# Side-chain swaps in a minibinder against bacterial MsrA

A cysteine, set in a loop just ahead of a tryptophan, marks the binding site on the target, bacterial peptide methionine sulfoxide reductase MsrA. The design facing it is a helical minibinder of 73 residues. None of the binders described here has been made or assayed, and all structures and binding effects are computed predictions.

Target sequence: MAKATFAAGCFWGVEAAFRQIDGVTATTVGYSGGNTTNPTYKEVCTDTTGHAEIVQVEYNPDRVSYETLLDFFWSNHDPTQLNRQGPDVGTQYRSAIYYHDDEQKAAAAASKERLESSGRYGRPVVTEITEAQEFYPAEDYHQQYLEKRGLASCTIALKN

Starting design: QEFTEESARRFINRLRYVGEVARRDGVSLNIALNWFLSAVALFLVELEKEEDIKRAERLAKEAYAEFLEIVNQ

Computed backbone of the complex, before any changes:
Amino acid sequence: MAKATFAAGCFWGVEAAFRQIDGVTATTVGYSGGNTTNPTYKEVCTDTTGHAEIVQVEYNPDRVSYETLLDFFWSNHDPTQLNRQGPDVGTQYRSAIYYHDDEQKAAAAASKERLESSGRYGRPVVTEITEAQEFYPAEDYHQQYLEKRGLASCTIALKN
Amino acid sequence: QEFTEESARRFINRLRYVGEVARRDGVSLNIALNWFLSAVALFLVELEKEEDIKRAERLAKEAYAEFLEIVNQ
Repeated sequence: MAKATFAAGCFWGVEAAFRQIDGVTATTVGYSGGNTTNPTYKEVCTDTTGHAEIVQVEYNPDRVSYETLLDFFWSNHDPTQLNRQGPDVGTQYRSAIYYHDDEQKAAAAASKERLESSGRYGRPVVTEITEAQEFYPAEDYHQQYLEKRGLASCTIALKN
Repeated sequence: QEFTEESARRFINRLRYVGEVARRDGVSLNIALNWFLSAVALFLVELEKEEDIKRAERLAKEAYAEFLEIVNQ
């Protein structure tokens, strides 16, 4: 099993989307990349901790590649929005890839370069690519929030 | 947080606004729907009573068809 870490805005929708991918075996939502320890959701929402909302994805690399997870990441948020994602404004909603090893670092960098070269957005891709730092899981209540509420099927209906 | 007629109205208006932003920005349907679900989750997480959460979920499901209409125009 391997681990990948992404920030793409509000983590509930991002988690629900990643969980639909064949080969993803577990997800955990939480916080990382900031300057405080053991933050609460409430503290992160003050936009003073520096933490991004993230989804940590466990996957079977024999069933899904890191590159496939990267393609999914790019297609499921707007990576040209600095410190926001659509209507959600704040550093907690920033686009980021937190790599766990040199292979992920290289793959993420190459993937970002390909996206920029494609000209798809007409604006720079602002996604942070940095080494994974301490991960602080959100409270259990937040884990698989949309799935537990029966709302994850809206995300499935969107996959075309 | 309480589920009131005012908060429900703001919630529905927020979901419509998400659709308008997605249409104006020309984002893919996948992105637009992720933004929709994020707005729903952000509203639900602040609700304390399960009955209020269930009411908000029903409102979100009702708003979904209008959201798709906005995004696809």

In the starting model, binder helix 1 meets target P87 through R14, Y17 and V18, and R14 forms a salt bridge with target D88. Helix 2 runs across the site, placing I31 against target N76 and H77, W35 against target Q85 to P87, S38 against target C10, and A41, L42 and V45 around target W12. On helix 3, E50 and E57 pair with target R149. Each mutant is built from and compared with the current lead, initially this design.

## S28→L, W35→N and L44→Y

The mutant carrying S28→L, W35→N and L44→Y is predicted to bind far worse. No reliable complex emerges, so its contacts are unknown. In the current lead, W35 hydrogen-bonds to target Q85 and covers the adjoining loop, L44 rests on target Y145, and S28 grazes target S75. Losing the broad indole ring is a plausible cause, but the swaps cannot be separated.

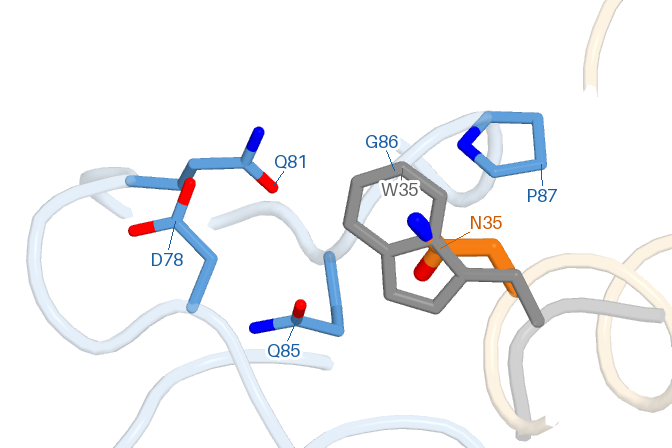
The W35→N swap is shown with the old side chain gray, the new one orange, and target residues including Q85, G86 and P87 blue. Dashes in these pictures mark polar contacts in a single prediction; the text counts only contacts that most of the models share.

## N30→Q and I53→E

Combining N30→Q with I53→E gives a predicted loss. Binder position 30 stays in marginal contact with target N76. On helix 3, E53 forms a salt bridge with target R149, which the isoleucine only brushes, but binder E50 loses its own bridge to that arginine. The new carboxylate may simply displace an existing partner.

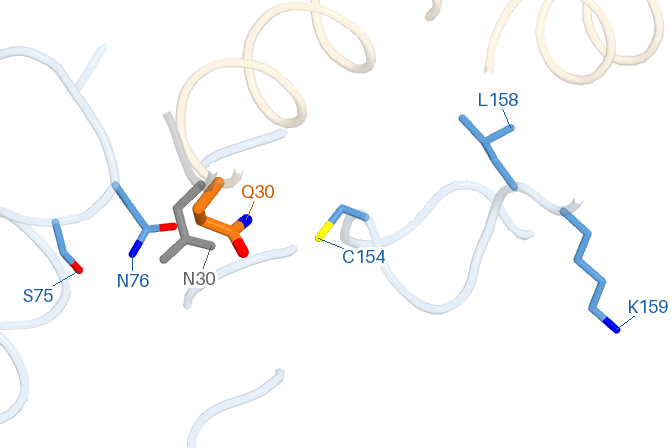
The N30→Q swap is shown near target S75, N76 and C154.

## N30→F and L37→V

With N30→F and L37→V, the design underperforms in silico. F30 makes fuller contact with target N76, whereas the shorter V37 keeps target L146 and C154 but no longer reaches T155. The bridge from binder E50 to target R149 also disappears, and these losses may outweigh what the ring adds.

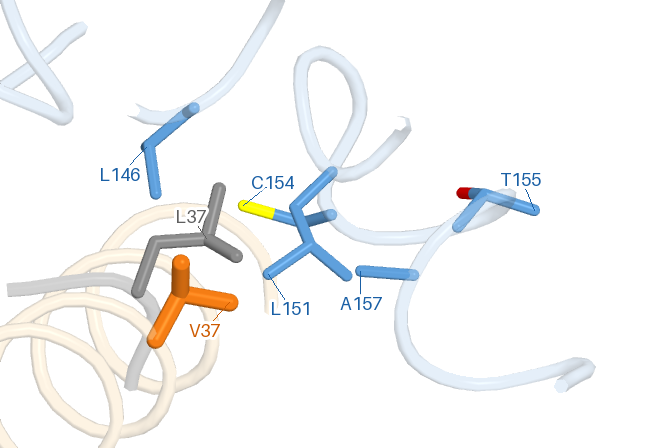
The L37→V swap appears beside target L146, C154 and T155.

## N30→S, I31→L and E57→R

The N30→S, I31→L and E57→R mutant is expected to be a weaker binder. S30 has no stable contact, and L31 lies against target H77 and D78 instead of N76 and H77. R57 replaces an acidic partner of target R149 with a like charge. The binder shifts, losing the hydrogen bond from W35 to target Q85 and the E50 salt bridge, so the damage appears spread across the interface.

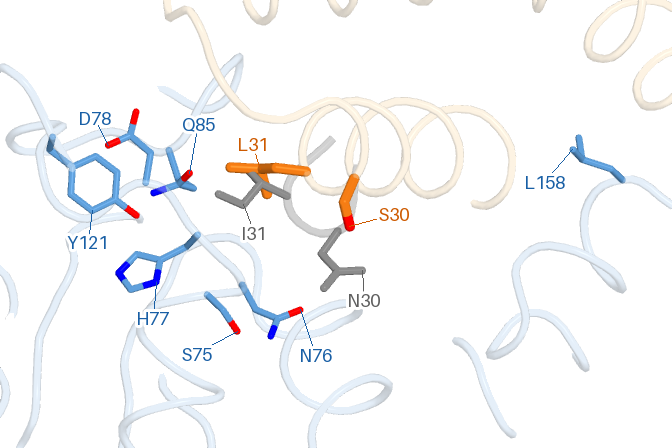
The I31→L and N30→S swaps are drawn with target N76, H77 and D78.

## W35→Q

On its own, W35→Q is predicted to bind worse. Glutamine still touches target P87 but gives up the contact with G86 and both the packing and the hydrogen bond with Q85. A new contact between binder L33 and target T155 does not make up the difference. Tryptophan probably suits this loop because it combines a hydrogen-bond donor with a rigid, flat surface.

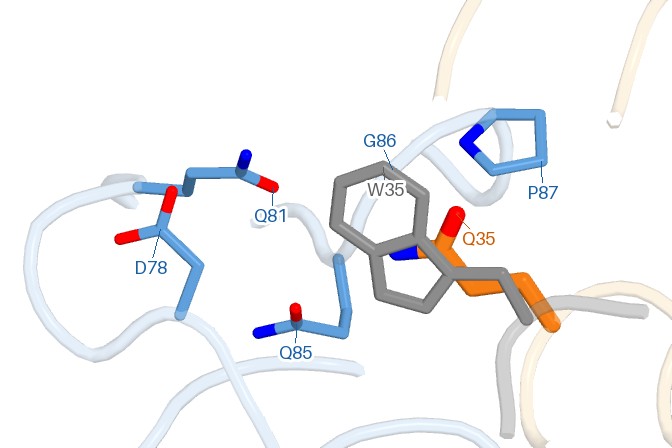
The W35→Q swap is shown against target Q85, G86 and P87.

## R14→E, I31→M and L33→D

Together, R14→E, I31→M and L33→D produce a large predicted loss, and the binder cannot be placed with confidence. In the current lead, R14 bonds to the backbone of target P87 and pairs with D88, I31 sits on target N76 and H77, and L33 has no stable partner. A glutamate facing target D88 would likely be repelled, although the other swaps may contribute.

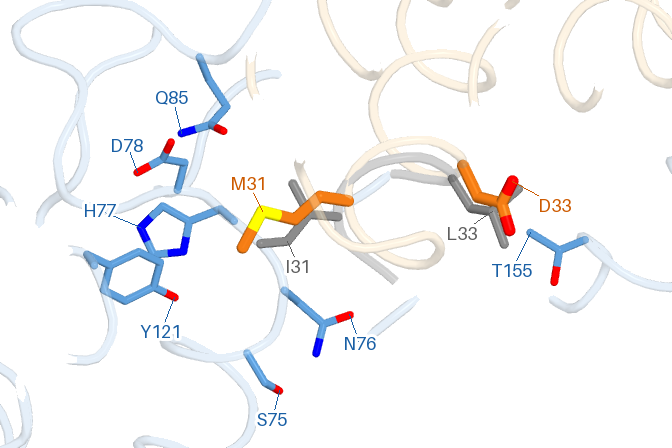
The I31→M and L33→D swaps appear with target N76, H77 and T155.

## I31→N, W35→I and E57→Q

The I31→N, W35→I and E57→Q mutant underperforms by a wide margin in silico. It has no dependable bound arrangement. The replaced residues serve separate target patches: I31 at N76 and H77, W35 at Q85 to P87, and E57 at R149. The result fits a need for tryptophan at binder position 35 without isolating it.

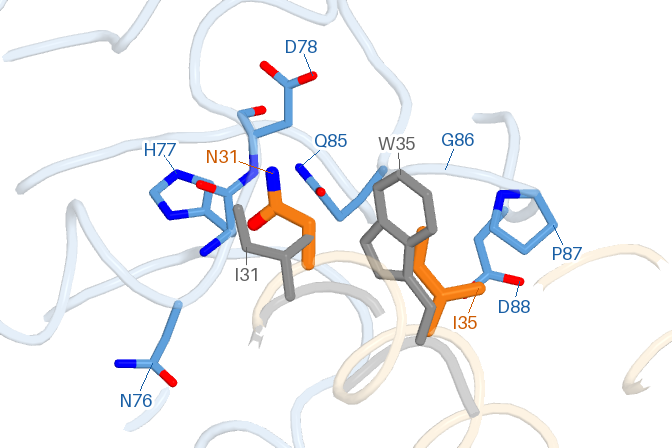
The W35→I and I31→N swaps are laid onto the earlier design's pose, near target N76, H77, Q85 and P87.

## I31→T, V45→H and A65→P

The I31→T, V45→H and A65→P mutant is predicted to bind better. T31 retains the packing against target N76 and H77 and adds hydrogen bonds to the backbone of S75 and H77. Threonine is branched like isoleucine, but its hydroxyl can satisfy exposed backbone groups. H45 keeps target W12 and extends to Y41 and Y141, while P65 makes no lasting contact.

Binder S28 also gains a hydrogen bond to the target S75 backbone, and binder N30 settles against target N76. The contacts point to T31 and H45, though neither is isolated. All three swaps pass into the current lead.

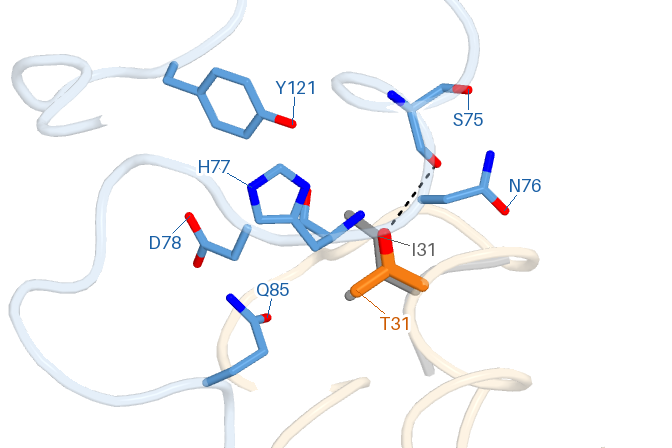
The I31→T swap is shown beside target S75, N76 and H77.

## Y17→F, N30→M and L42→I

A large predicted loss follows from Y17→F, N30→M and L42→I. In the current lead, these positions respectively graze target P87, lie against N76 and contact W12. The mutant yields no trustworthy complex, so contacts cannot explain why fairly modest swaps cost so much.

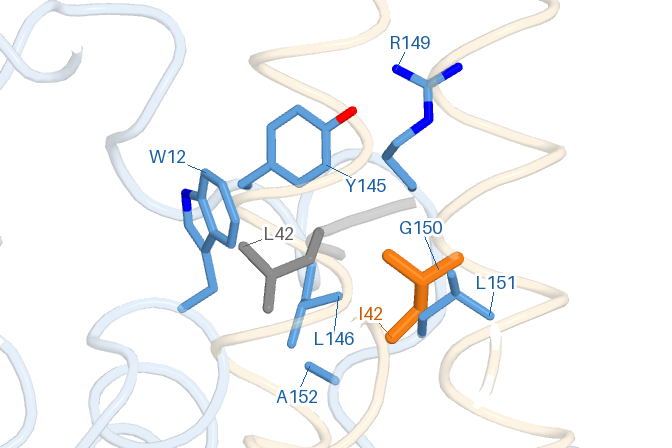
The L42→I swap is overlaid on the earlier design's pose, with target W12, Y145 and L146.

## L37→E and Y64→H

With L37→E and Y64→H, the design is expected to be a much weaker binder. E37 still meets target L146, but sets a charge against a nonpolar side chain. On helix 3, Y64 covers target C154, I156 and A157, whereas H64 only skims I156. Either swap could weaken hydrophobic contact with the target's C-terminal region.

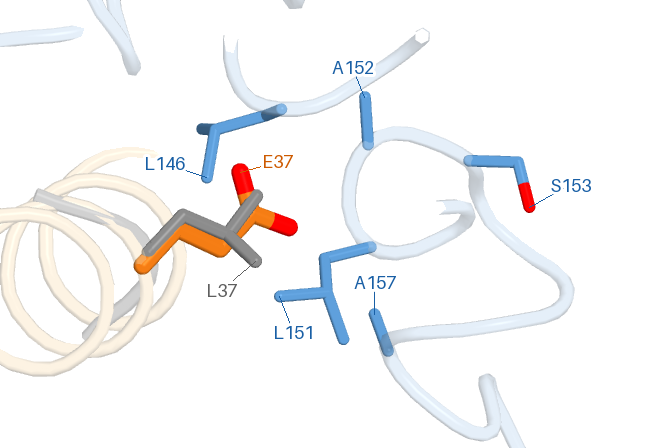
The L37→E swap is drawn with target L146, L151 and A157.

## N34→V

The single swap N34→V outperforms the current lead in silico and is carried forward. Asparagine hydrogen-bonds to target N76, while valine trades that bonding for packing against target G13, V14 and N76. Elsewhere, binder S38 gains hydrogen bonds to the backbone of target C10 and G13, and binder D25 bonds to target Q81, although H45 leaves target Y141. A compact nonpolar side chain appears to seat helix 2 better beside the cysteine.

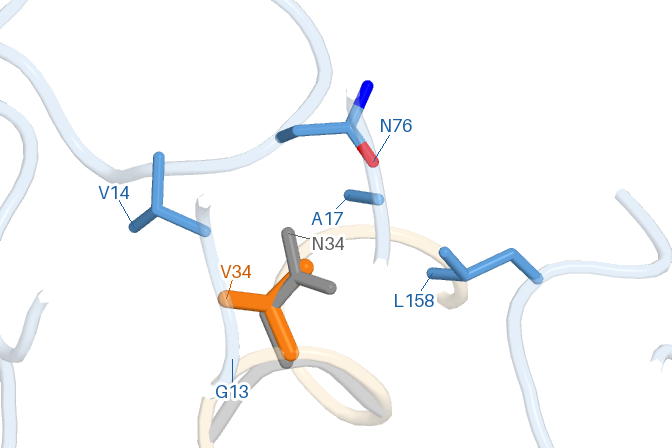
The N34→V swap appears among target G13, V14, A17 and N76.

## Y17→L, S38→W and E57→S

The Y17→L, S38→W and E57→S mutant is predicted to bind far worse, with no convincing placement on the target. In the current lead, S38 lies close against target C10 and G13, where a tryptophan probably has no room. The swaps also remove the Y17 ring from target P87 and the E57 charge from target R149, so crowding is only one candidate cause.

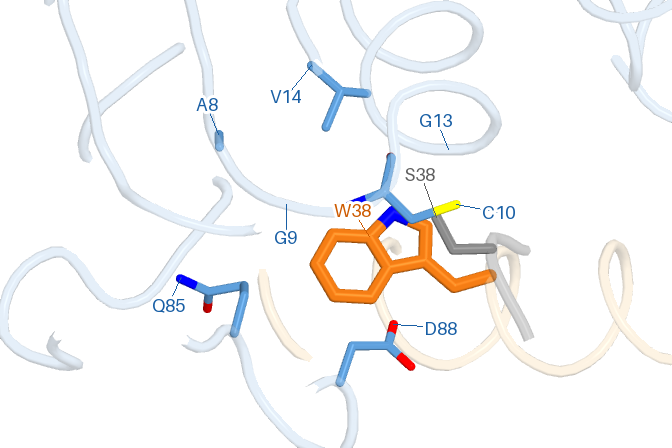
The S38→W swap is shown with target C10, G13 and D88.

## E57→Q and Y64→D

Pairing E57→Q with Y64→D brings a large predicted loss. Both helix 3 positions disengage, 57 from target R149 and 64 from target I156. The hydrogen bonds from binder D25 to target Q81 and from binder S38 to target C10 also vanish. New interactions, from binder Y17 to target R84 and from binder E48 to target Y145 and R149, evidently fail to compensate.

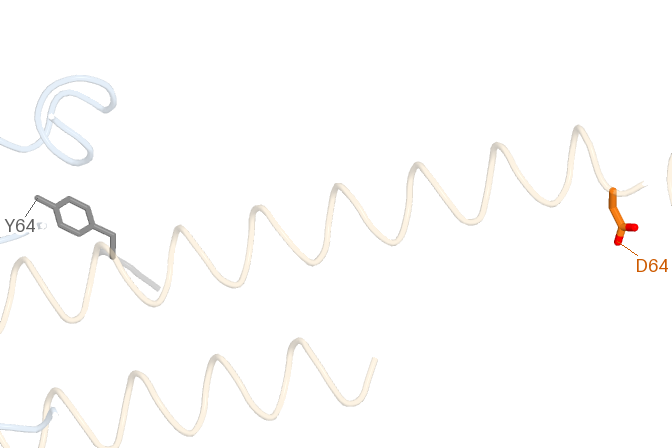
The Y64→D swap is shown with the old binder laid onto the new pose and no target residue near enough to draw.

## L29→V, L33→F and L44→Q

The L29→V, L33→F and L44→Q mutant underperforms in silico. V29 loses a faint contact with target N160, F33 gains packing against target T155 and L158, and Q44 stays on target Y145 while adding a backbone hydrogen bond. However, binder H45 leaves target Y145, and binder E57 loses its bridge to target R149. These mixed changes offer no clear explanation.

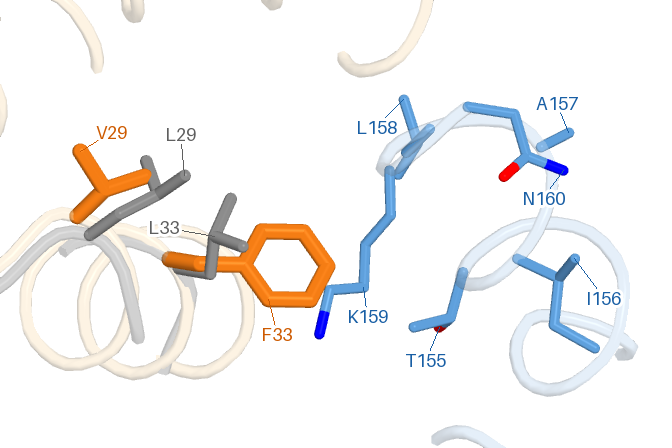
The L33→F and L29→V swaps are drawn beside target T155 through N160.

## E57→Q

Alone, E57→Q leaves predicted binding about the same, and the current lead keeps E57. Glutamine replaces the salt bridge to target R149 with a hydrogen bond to its backbone and a contact with target L151. The charge therefore seems dispensable here, which implicates Y64→D in the large predicted loss of the earlier pair.

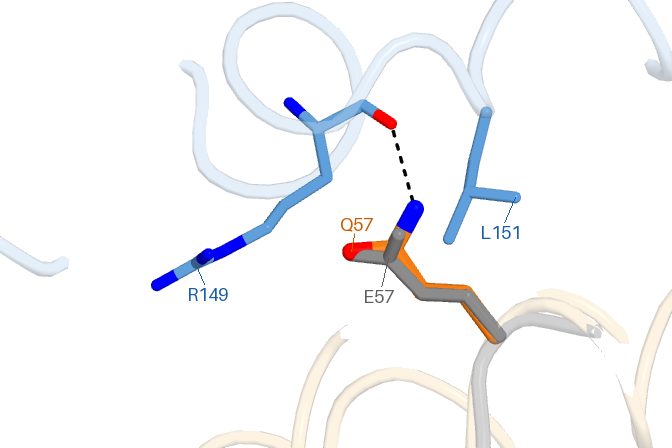
The E57→Q swap appears next to target R149 and L151.

## L33→F, V34→A and Y64→F

The combination of L33→F, V34→A and Y64→F is expected to be a far weaker binder. A34 loses target G13 and V14 and scarcely reaches N76. F33 brushes target L158, and binder position 64 moves from target I156 to L158. The S38 and D25 hydrogen bonds that arrive with V34 disappear, suggesting that alanine is too small to seat the helix, though the other swaps may share responsibility.

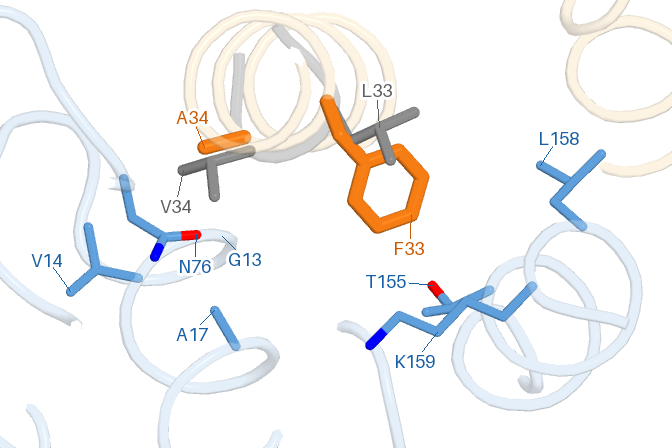
The L33→F and V34→A swaps are shown with target G13, V14, N76 and L158.

## L33→N and L42→K

The swaps L33→N and L42→K yield a predicted gain, and both enter the current lead. K42 preserves leucine's packing against target C10 and W12, adds a salt bridge with D88, and both touches and hydrogen-bonds to Y93. Lysine's hydrocarbon stem can stand in for leucine while its amine reaches polar partners. N33 gives up slight contact with target I156 and A157, so K42 is the likelier contributor, although it is not tested alone.

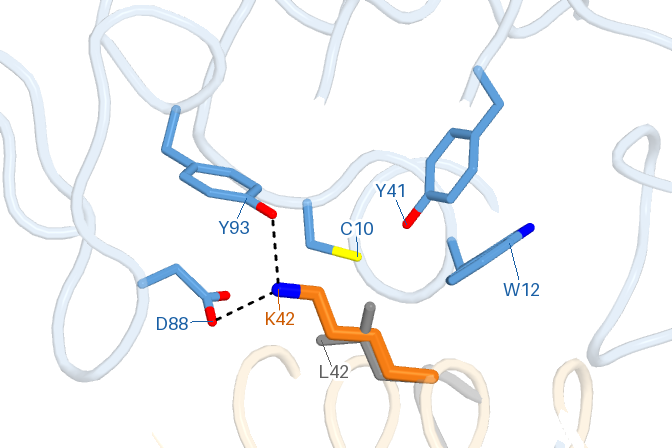
The L42→K swap is drawn among target C10, W12, D88 and Y93.

## L44→V, K61→A and Y64→E

The L44→V, K61→A and Y64→E mutant is predicted to bind worse. V44 remains on target Y145, A61 loses a glancing contact with target L151, and E64 grazes target C154 where tyrosine grazes T155. Binder L37 gains contact with target L146. These small changes do not explain the outcome.

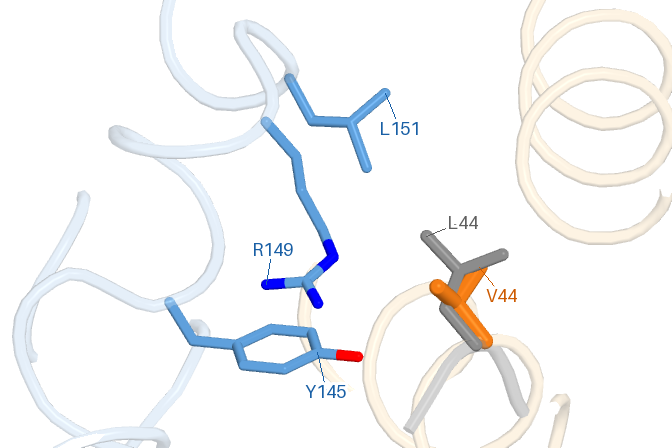
The L44→V swap appears with target Y145, R149 and L151.

## The design with I31→T, L33→N, N34→V, L42→K, V45→H and A65→P

The best design overall carries these six swaps. It is predicted to bind far better than the starting design, and its interface is modelled with confidence.

Final sequence: QEFTEESARRFINRLRYVGEVARRDGVSLNTANVWFLSAVAKFLHELEKEEDIKRAERLAKEAYPEFLEIVNQ

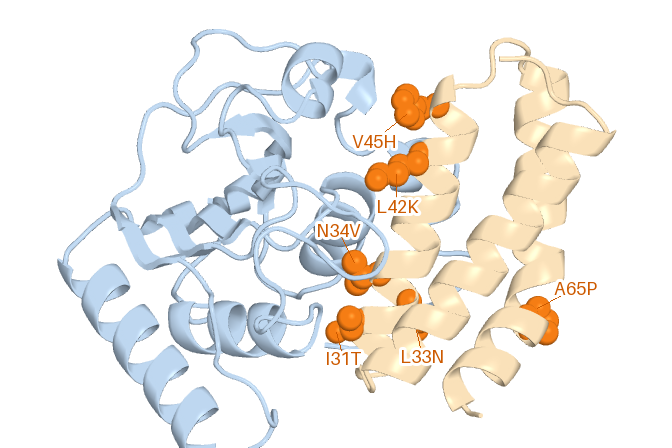
The whole final complex is shown with the target pale blue, the binder pale orange, and side chains that differ from the start as orange spheres.

## What MsrA wants from a binder

The predictions favor an interface carried by binder helix 2. It offers a small hydroxyl-bearing T31 to the backbone of target S75 and H77, a compact nonpolar V34 to target G13 and V14, and the flat ring of W35 to target Q85 through P87. A small S38 bonds to the backbone at target C10, and a long, positively charged K42 reaches past target W12 to D88 and Y93. Binder A41, L44 and H45 cover the aromatic patch of target W12 and Y145. On the flanks, binder R14 pairs with target D88, and helix 3 glutamates meet target R149, although glutamine serves about equally at position 57.

Single swaps support V34 and W35 most directly, while the other preferences are inferred from combined mutants and modelled contacts. The predictions argue against shrinking binder position 34 or 35, adding bulk at 38, or placing an acid at 14, 37 or 64. They also favor retaining N30 and Y64, since every mutant that replaces either underperforms in silico.